# Side-chain replacements in a minibinder against KdsC

The binder covered a surface of the betaproteobacterial 3-deoxy-D-manno-octulosonate 8-phosphate phosphatase KdsC formed by an aromatic-rich strand, its adjoining loops and two flanking helices. The 64-residue starting design paired a short strand with the target's strand and laid two helices against the neighbouring surface.

Target sequence: MRKRSLIPEELQARAAKVKLLIMDVDGVLTDGRIFIRDNGEEIKSFHTLDGHGLKMLHAAGVRTAVITGRDAPSVAVRVQQLGISYYFKGIYDKLAAYGELLAQAGVAEDECAYIGDDVVDLPVMLRCGLSAAVPEAHWLVRKHAGYITQSGAGCGAVRELCELIMQAQGTLAAALESYVK

Starting design: QIVILTAEQAPRRLIAHLEAALQEMRDTGDDDEARRARLEEMLAYTQEVLRKELIRQAREKGLI

The predicted pose of the binder on its target:
Amino acid sequence: MRKRSLIPEELQARAAKVKLLIMDVDGVLTDGRIFIRDNGEEIKSFHTLDGHGLKMLHAAGVRTAVITGRDAPSVAVRVQQLGISYYFKGIYDKLAAYGELLAQAGVAEDECAYIGDDVVDLPVMLRCGLSAAVPEAHWLVRKHAGYITQSGAGCGAVRELCELIMQAQGTLAAALESYVK
Amino acid sequence: QIVILTAEQAPRRLIAHLEAALQEMRDTGDDDEARRARLEEMLAYTQEVLRKELIRQAREKGLI
């Protein structure tokens, strides 16, 4: 099945329905690089813009989830810092994990947004209500994404999607208002 | 509070949900064949995911 980028009206309609934002970590919340020390320790870099976007989104009533193929301690720390509602780790088959996540969150597929970067994300992206890709994503992922962020992976892409959802739901202005008085 | 699930736990819990949904259909006489077929297909798929995960874990531990 082929997905095309959504026109603005359809994008807004799908974003308005979102109750759960699902994210990959590597290549979405991070830029996809993993620094590996000689002792095998992995170091990941997360962006503060994305962090604040997720906090605002959660305060606006949209829950957040991570489905990741890795089980990295740094991700567990970041997930806790951000108040992520669902953290599915060590997952090699994202479609089965997505099925359980829908059941746990009590949401329909059209109430989910998913932002990904690689082909392992496609089974979920093809089924969810709002599929997004970072600009650095695999070409096939970009081809099937309903929305491609302008901001880069680990560099505001998730923040951009959070604000798109909040704008469509009419909650963005209220979230920002206190900062511009 | 965060809900944390692993590669084994996620498919196990989904299998339980799918089995419960299929049992509810039997109990209530729901004859929606398309829904039953979708649930059965996802159940079979998820059972295979769990089987593969258990094999992967056994190989990591040197048991097979």

All structures and binding outcomes were computed, and none was measured. Each variant was made from the best design so far, termed the current lead. Residues numbered up to 64 below are the binder's, and higher numbers are the target's.

1. Ile2Val/Val3Tyr/Leu5Glu altered the binder's N-terminal segment, where Ile2 touched target Val79 and Tyr87. Val3 and Leu5 hydrogen-bonded to the target backbone, with Val3 against Tyr86 and Leu5 against Phe88 and Glu100. After these replacements, predicted affinity fell below that of the current lead. No reliable pose emerged. Glu5 may have been repelled by Glu100, but its effect was not isolated.

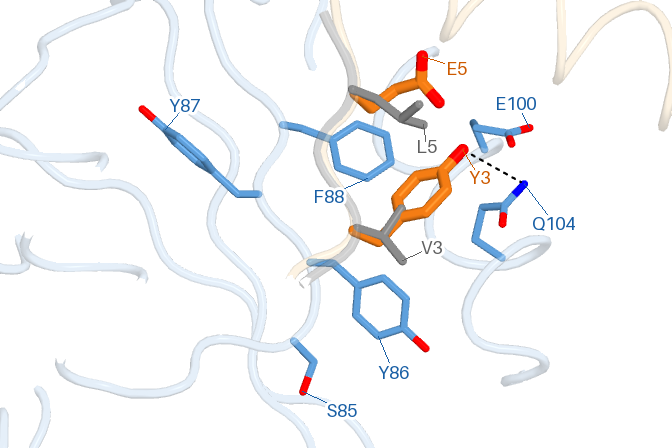
Val3Tyr and Leu5Glu near target Tyr86, Phe88 and Glu100, with old side chains gray, new ones orange and target residues blue. The close-ups each come from a single predicted structure, whose polar contacts are dashed; the text counts only contacts that most of the models share.

2. Arg13Asn removed a first-helix arginine that lay against target Glu100 and formed a salt bridge with it. The variant was predicted to be a weaker binder than the current lead. Its placement was uncertain, but losing the charge pair was a plausible cause.

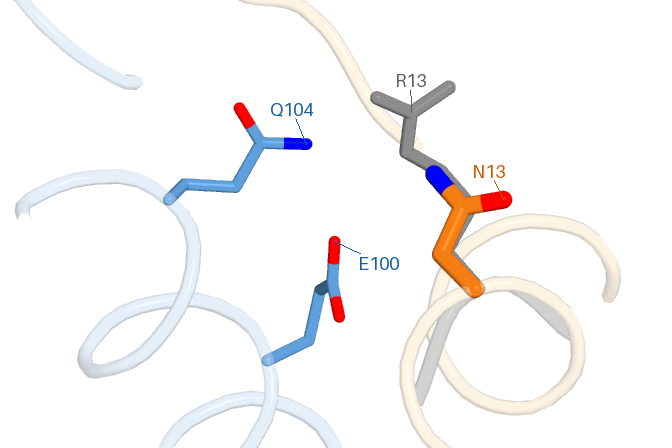
Arg13Asn beside target Glu100 and Gln104.

3. Arg13Ser exchanged the same partner of Glu100 for a small hydroxyl side chain. Carrying it, the binder was impaired in modelled binding. The complex was again poorly defined, and serine presumably could not make up for the salt bridge in this background.

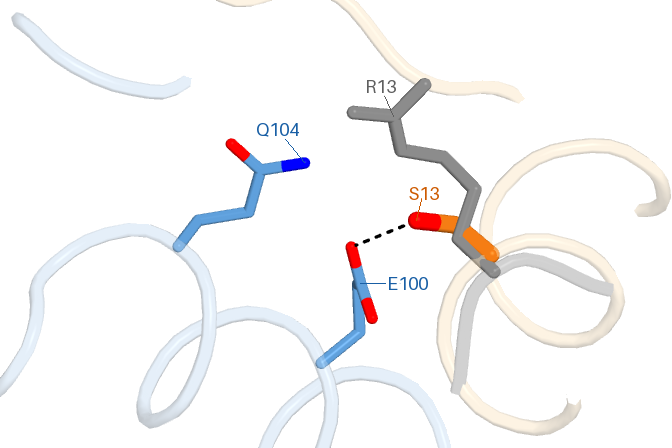
Arg13Ser beside target Glu100 and Gln104.

4. Arg13Lys/Tyr45Ser replaced that arginine along with a second-helix tyrosine, which hydrogen-bonded to target Asp93 and rested on Asp93 and Leu95. Under these replacements, predicted binding was worse, and no dependable pose was found. Lysine kept the positive charge, so the missing aromatic ring may have mattered, although either change could have been responsible.

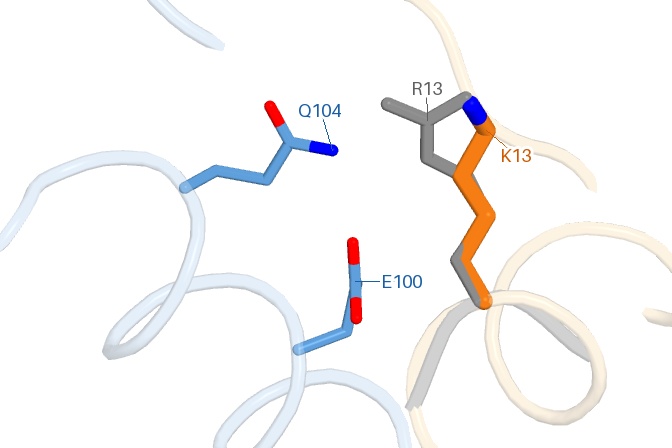
Arg13Lys beside target Glu100 and Gln104.

5. Arg13Asp/Leu14Met changed both the arginine at Glu100 and the adjacent leucine, which lay over target Ala96, Gly99 and Glu100. On evaluation, this variant was predicted to bind far more weakly than the current lead. Its contacts could not be assigned with confidence. Repulsion between Asp13 and Glu100 was a likely contributor, while the methionine's share remained unknown.

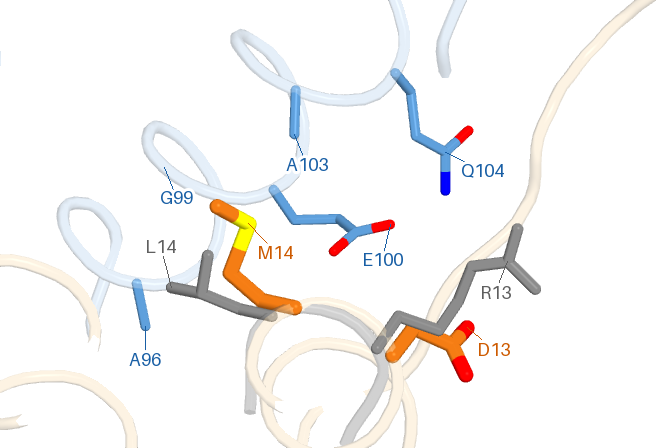
Arg13Asp and Leu14Met near target Ala96, Gly99 and Glu100.

6. Leu14Phe changed only the leucine over Ala96, Gly99 and Glu100. With the current lead as the baseline, it raised predicted affinity greatly and was carried forward. Phe14 kept the same partners and the backbone hydrogen bond to Glu100, while binder Ala10 gained a contact with target Ala97. Alanine and glycine leave a shallow patch on a helix, which the broad, nonpolar ring probably covered more fully.

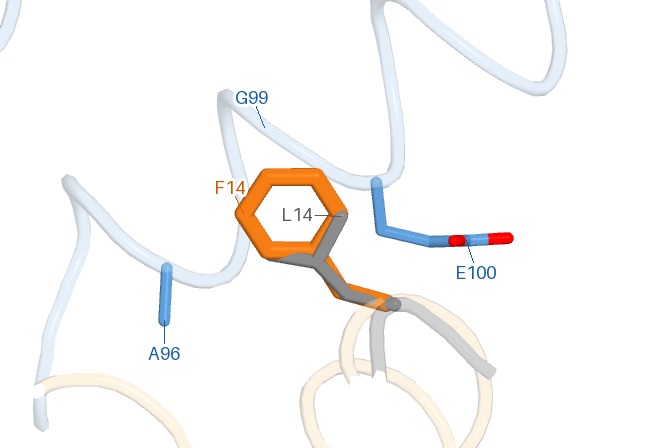
Leu14Phe against target Ala96, Gly99 and Glu100.

7. Ile2Val shortened the loop residue that touched target Val79 and Tyr87. After this replacement, computed affinity was about level with the current lead, which was retained. Val2 kept both contacts and added Tyr86, suggesting that isoleucine's extra carbon was dispensable.

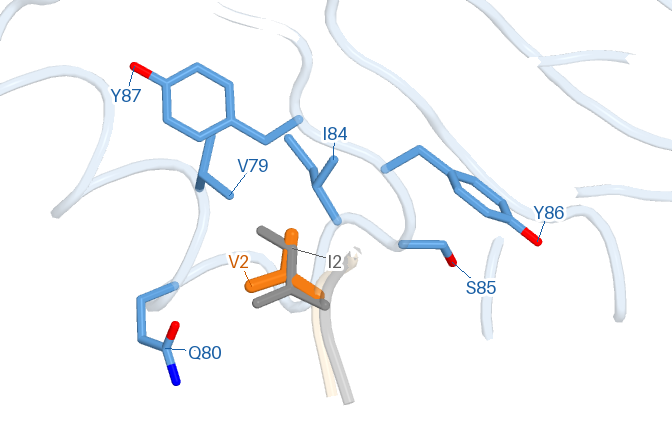
Ile2Val near target Val79, Tyr86 and Tyr87.

8. Ile2Pro put a cyclic residue at the same site beside Val79 and Tyr87. The variant was essentially no different from the current lead in predicted binding and was not adopted. Pro2 touched only Val79, so the Tyr87 contact from this position appeared to matter little.

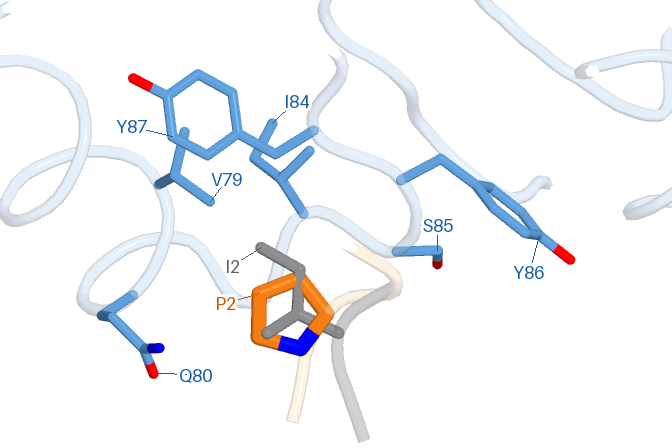
Ile2Pro near target Val79 and Tyr87.

9. Ile2Pro/Leu5Met/Thr6Asp combined that proline with replacements of Leu5, which lay against target Phe88 and Glu100, and Thr6, which grazed Lys89 and Ile91. Carrying all three, the binder was improved in predicted binding and became the current lead. Met5 preserved the strand pairing and the Phe88 contact but no longer touched Glu100. Pro2 met only Val79, Asp6 stayed peripheral, and binder Ala7 reached target Tyr92. Methionine's flexibility or an attraction between Asp6 and Lys89 may have helped, but neither replacement was tested alone.

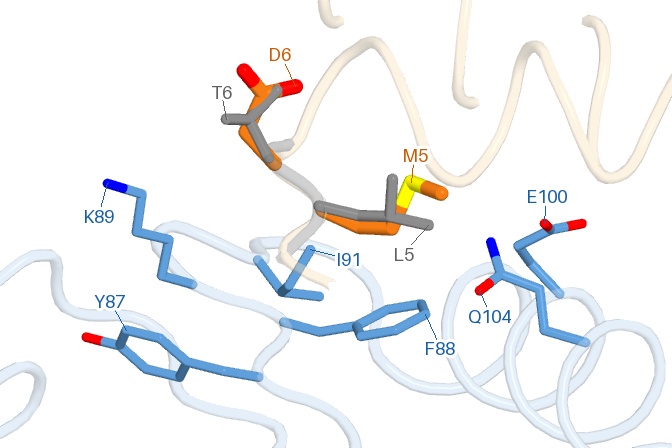
Leu5Met and Thr6Asp near target Phe88, Lys89, Ile91 and Glu100.

10. Pro11Ala/Arg13Ser replaced a first-helix proline that had no persistent target contact, together with the arginine paired with Glu100. Under this combination, modelled binding was better, and both replacements were kept. Ser13 touched Glu100 and hydrogen-bonded to it, Met5 gained contacts with Glu100 and Gln104, and Ala7 lost its contact with Tyr92. Because Arg13Ser alone had been unfavorable in the starting design, its effect seemed to depend on context. Removing the proline may have steadied the helix, or the replacements already adopted may have made the salt bridge unnecessary.

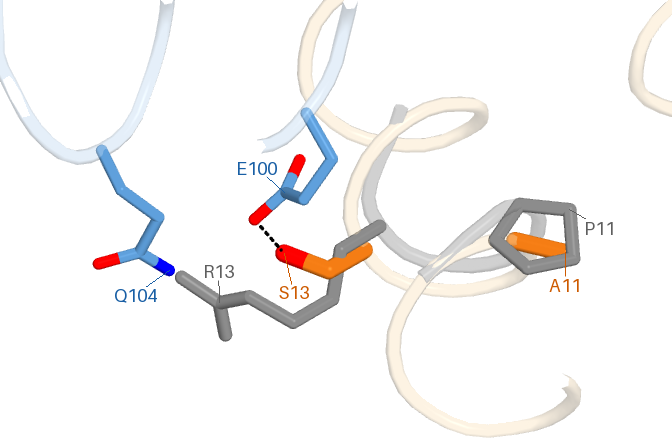
Pro11Ala and Arg13Ser with target Glu100 and Gln104.

11. Pro2Trp/Val3Glu altered the proline on target Val79 and the valine that leaned on Tyr86 while pairing with the backbone of Ser85 and Tyr87. When evaluated, the variant was predicted to bind far more weakly than the current lead. Trp2 reached Val79, Gln80 and Tyr87, and Glu3 kept the valine's partners, so the contacts did not explain the loss. One possible cost was exchanging a strand-favoring, nonpolar residue for a charged one.

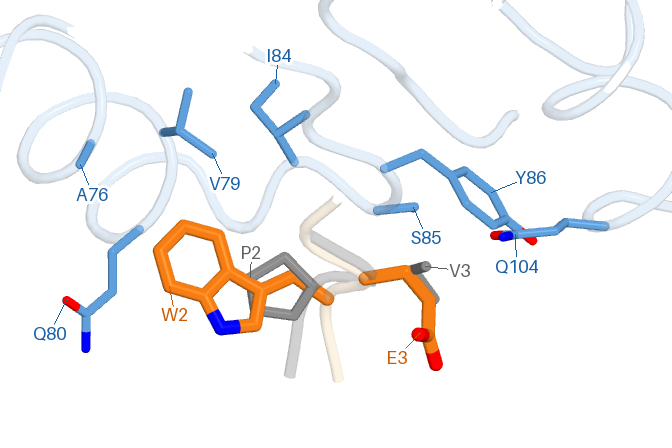
Pro2Trp and Val3Glu near target Val79, Gln80 and Tyr86.

12. Ala7Asn enlarged a first-helix residue that only brushed target Lys89, Gly90 and Ile91. With the current lead as the baseline, it left predicted affinity about unchanged and was not kept. Asn7 settled against Ile91 and Tyr92, but the cost of partly burying an amide may have offset these contacts.

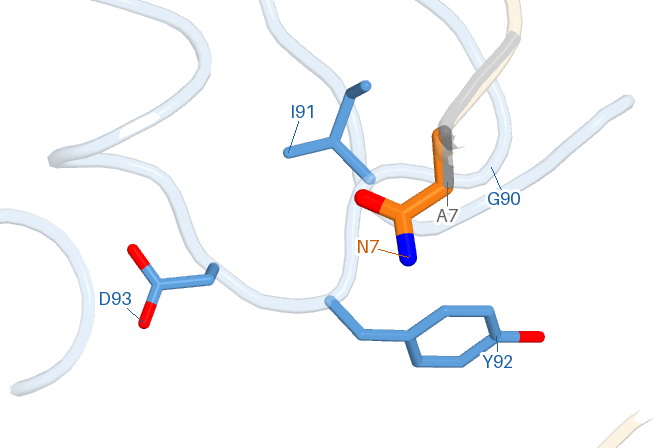
Ala7Asn beside target Gly90, Ile91 and Tyr92.

13. Gln1Met replaced the terminal glutamine, which hydrogen-bonded to target Gln80. After the replacement, computed affinity was roughly on a par with the current lead, and glutamine was retained. Met1 scarcely reached Gln80, suggesting that this hydrogen bond at the chain end contributed little.

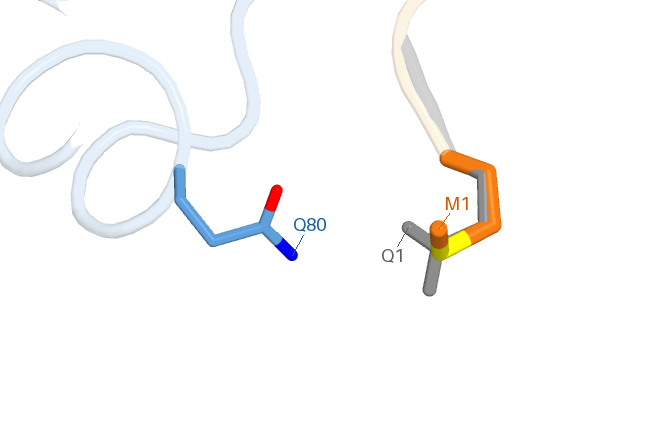
Gln1Met beside target Gln80.

14. Met5Trp enlarged the strand residue that lay against target Phe88, Glu100 and Gln104. The variant was predicted to be a far weaker binder than the current lead. Trp5 kept the backbone pairing and touched Tyr86, Phe88 and Gln104, but it lost Glu100, and binder Val3 no longer touched Tyr86. The bulky indole probably disturbed packing that accommodated leucine or methionine.

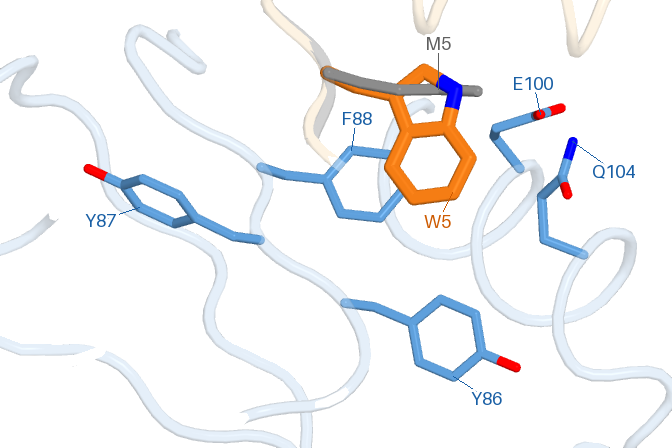
Met5Trp among target Tyr86, Phe88, Glu100 and Gln104.

15. Phe14His exchanged the ring covering target Ala96, Gly99 and Glu100 for an imidazole. Carrying it, the binder was impaired in predicted binding relative to the current lead. His14 retained Gly99, Glu100 and the backbone hydrogen bond but lost Ala96, consistent with this patch preferring a larger, less polar ring.

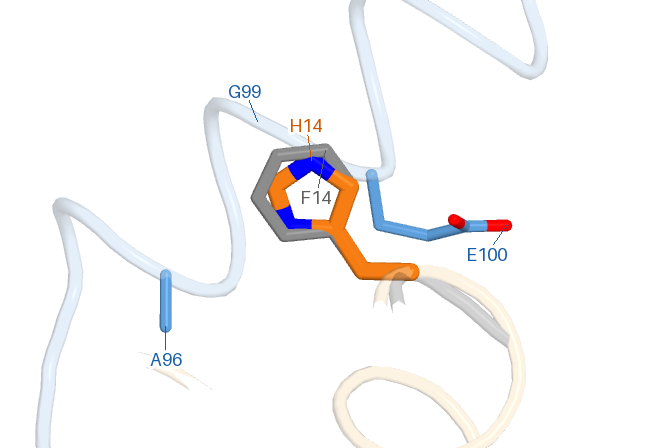
Phe14His with target Ala96, Gly99 and Glu100.

16. Val3Asp/Ala7Val/Tyr45Trp changed the valine on target Tyr86, the alanine skirting Lys89 to Ile91, and the tyrosine on Asp93 and Leu95. Under these replacements, modelled binding was far worse, and the binder could not be placed reliably. Aspartate is a poor strand former and may have weakened the pairing, while tryptophan lacks the tyrosine hydroxyl, but the effects could not be separated.

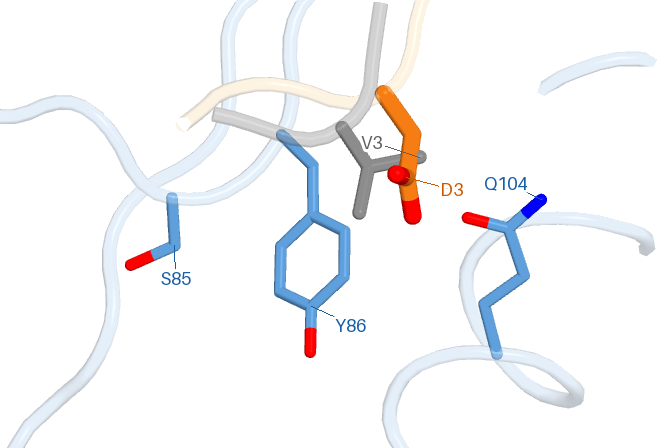
Val3Asp near target Ser85, Tyr86 and Gln104.

The best design overall was variant 10, which carried Ile2Pro/Leu5Met/Thr6Asp/Pro11Ala/Arg13Ser/Leu14Phe. Its interface was modelled with confidence, and it was predicted to bind far better than the starting design.

Final design: QPVIMDAEQAARSFIAHLEAALQEMRDTGDDDEARRARLEEMLAYTQEVLRKELIRQAREKGLI

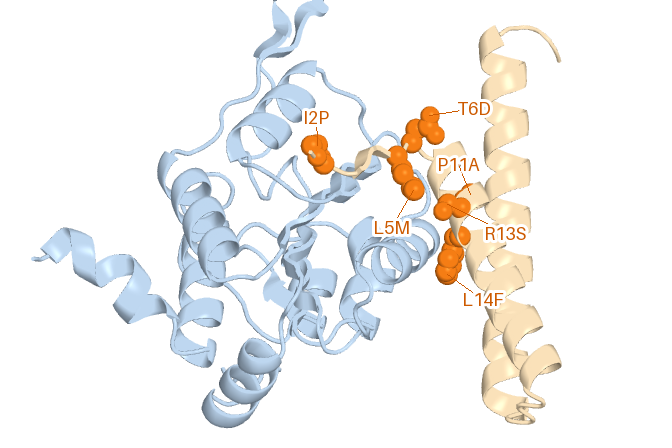
The final complex, with the target pale blue, the binder pale orange and side chains that differ from the start as orange spheres.

Taken together, the predictions favored a binder strand paired with the target backbone from Ser85 to Lys89, with valine at position 3, isoleucine at 4 and a medium-sized nonpolar residue at 5. The clearest single preference was for phenylalanine at 14, over target Ala96 and Gly99. Target Glu100 was served by polar partners: binder His17 together with either Arg13 or, in the later background containing Ala11, Ser13. On the second helix, Met42, Tyr45 and Val49 covered target Asp93, Leu95 and Ala96, although none was varied alone. Positions 1, 2 and 7 tolerated modest changes. The predictions argued against tryptophan at 5 and histidine at 14 and, on the weaker evidence of combined replacements, against acidic residues at 3, 5 or 13 and against replacing Tyr45.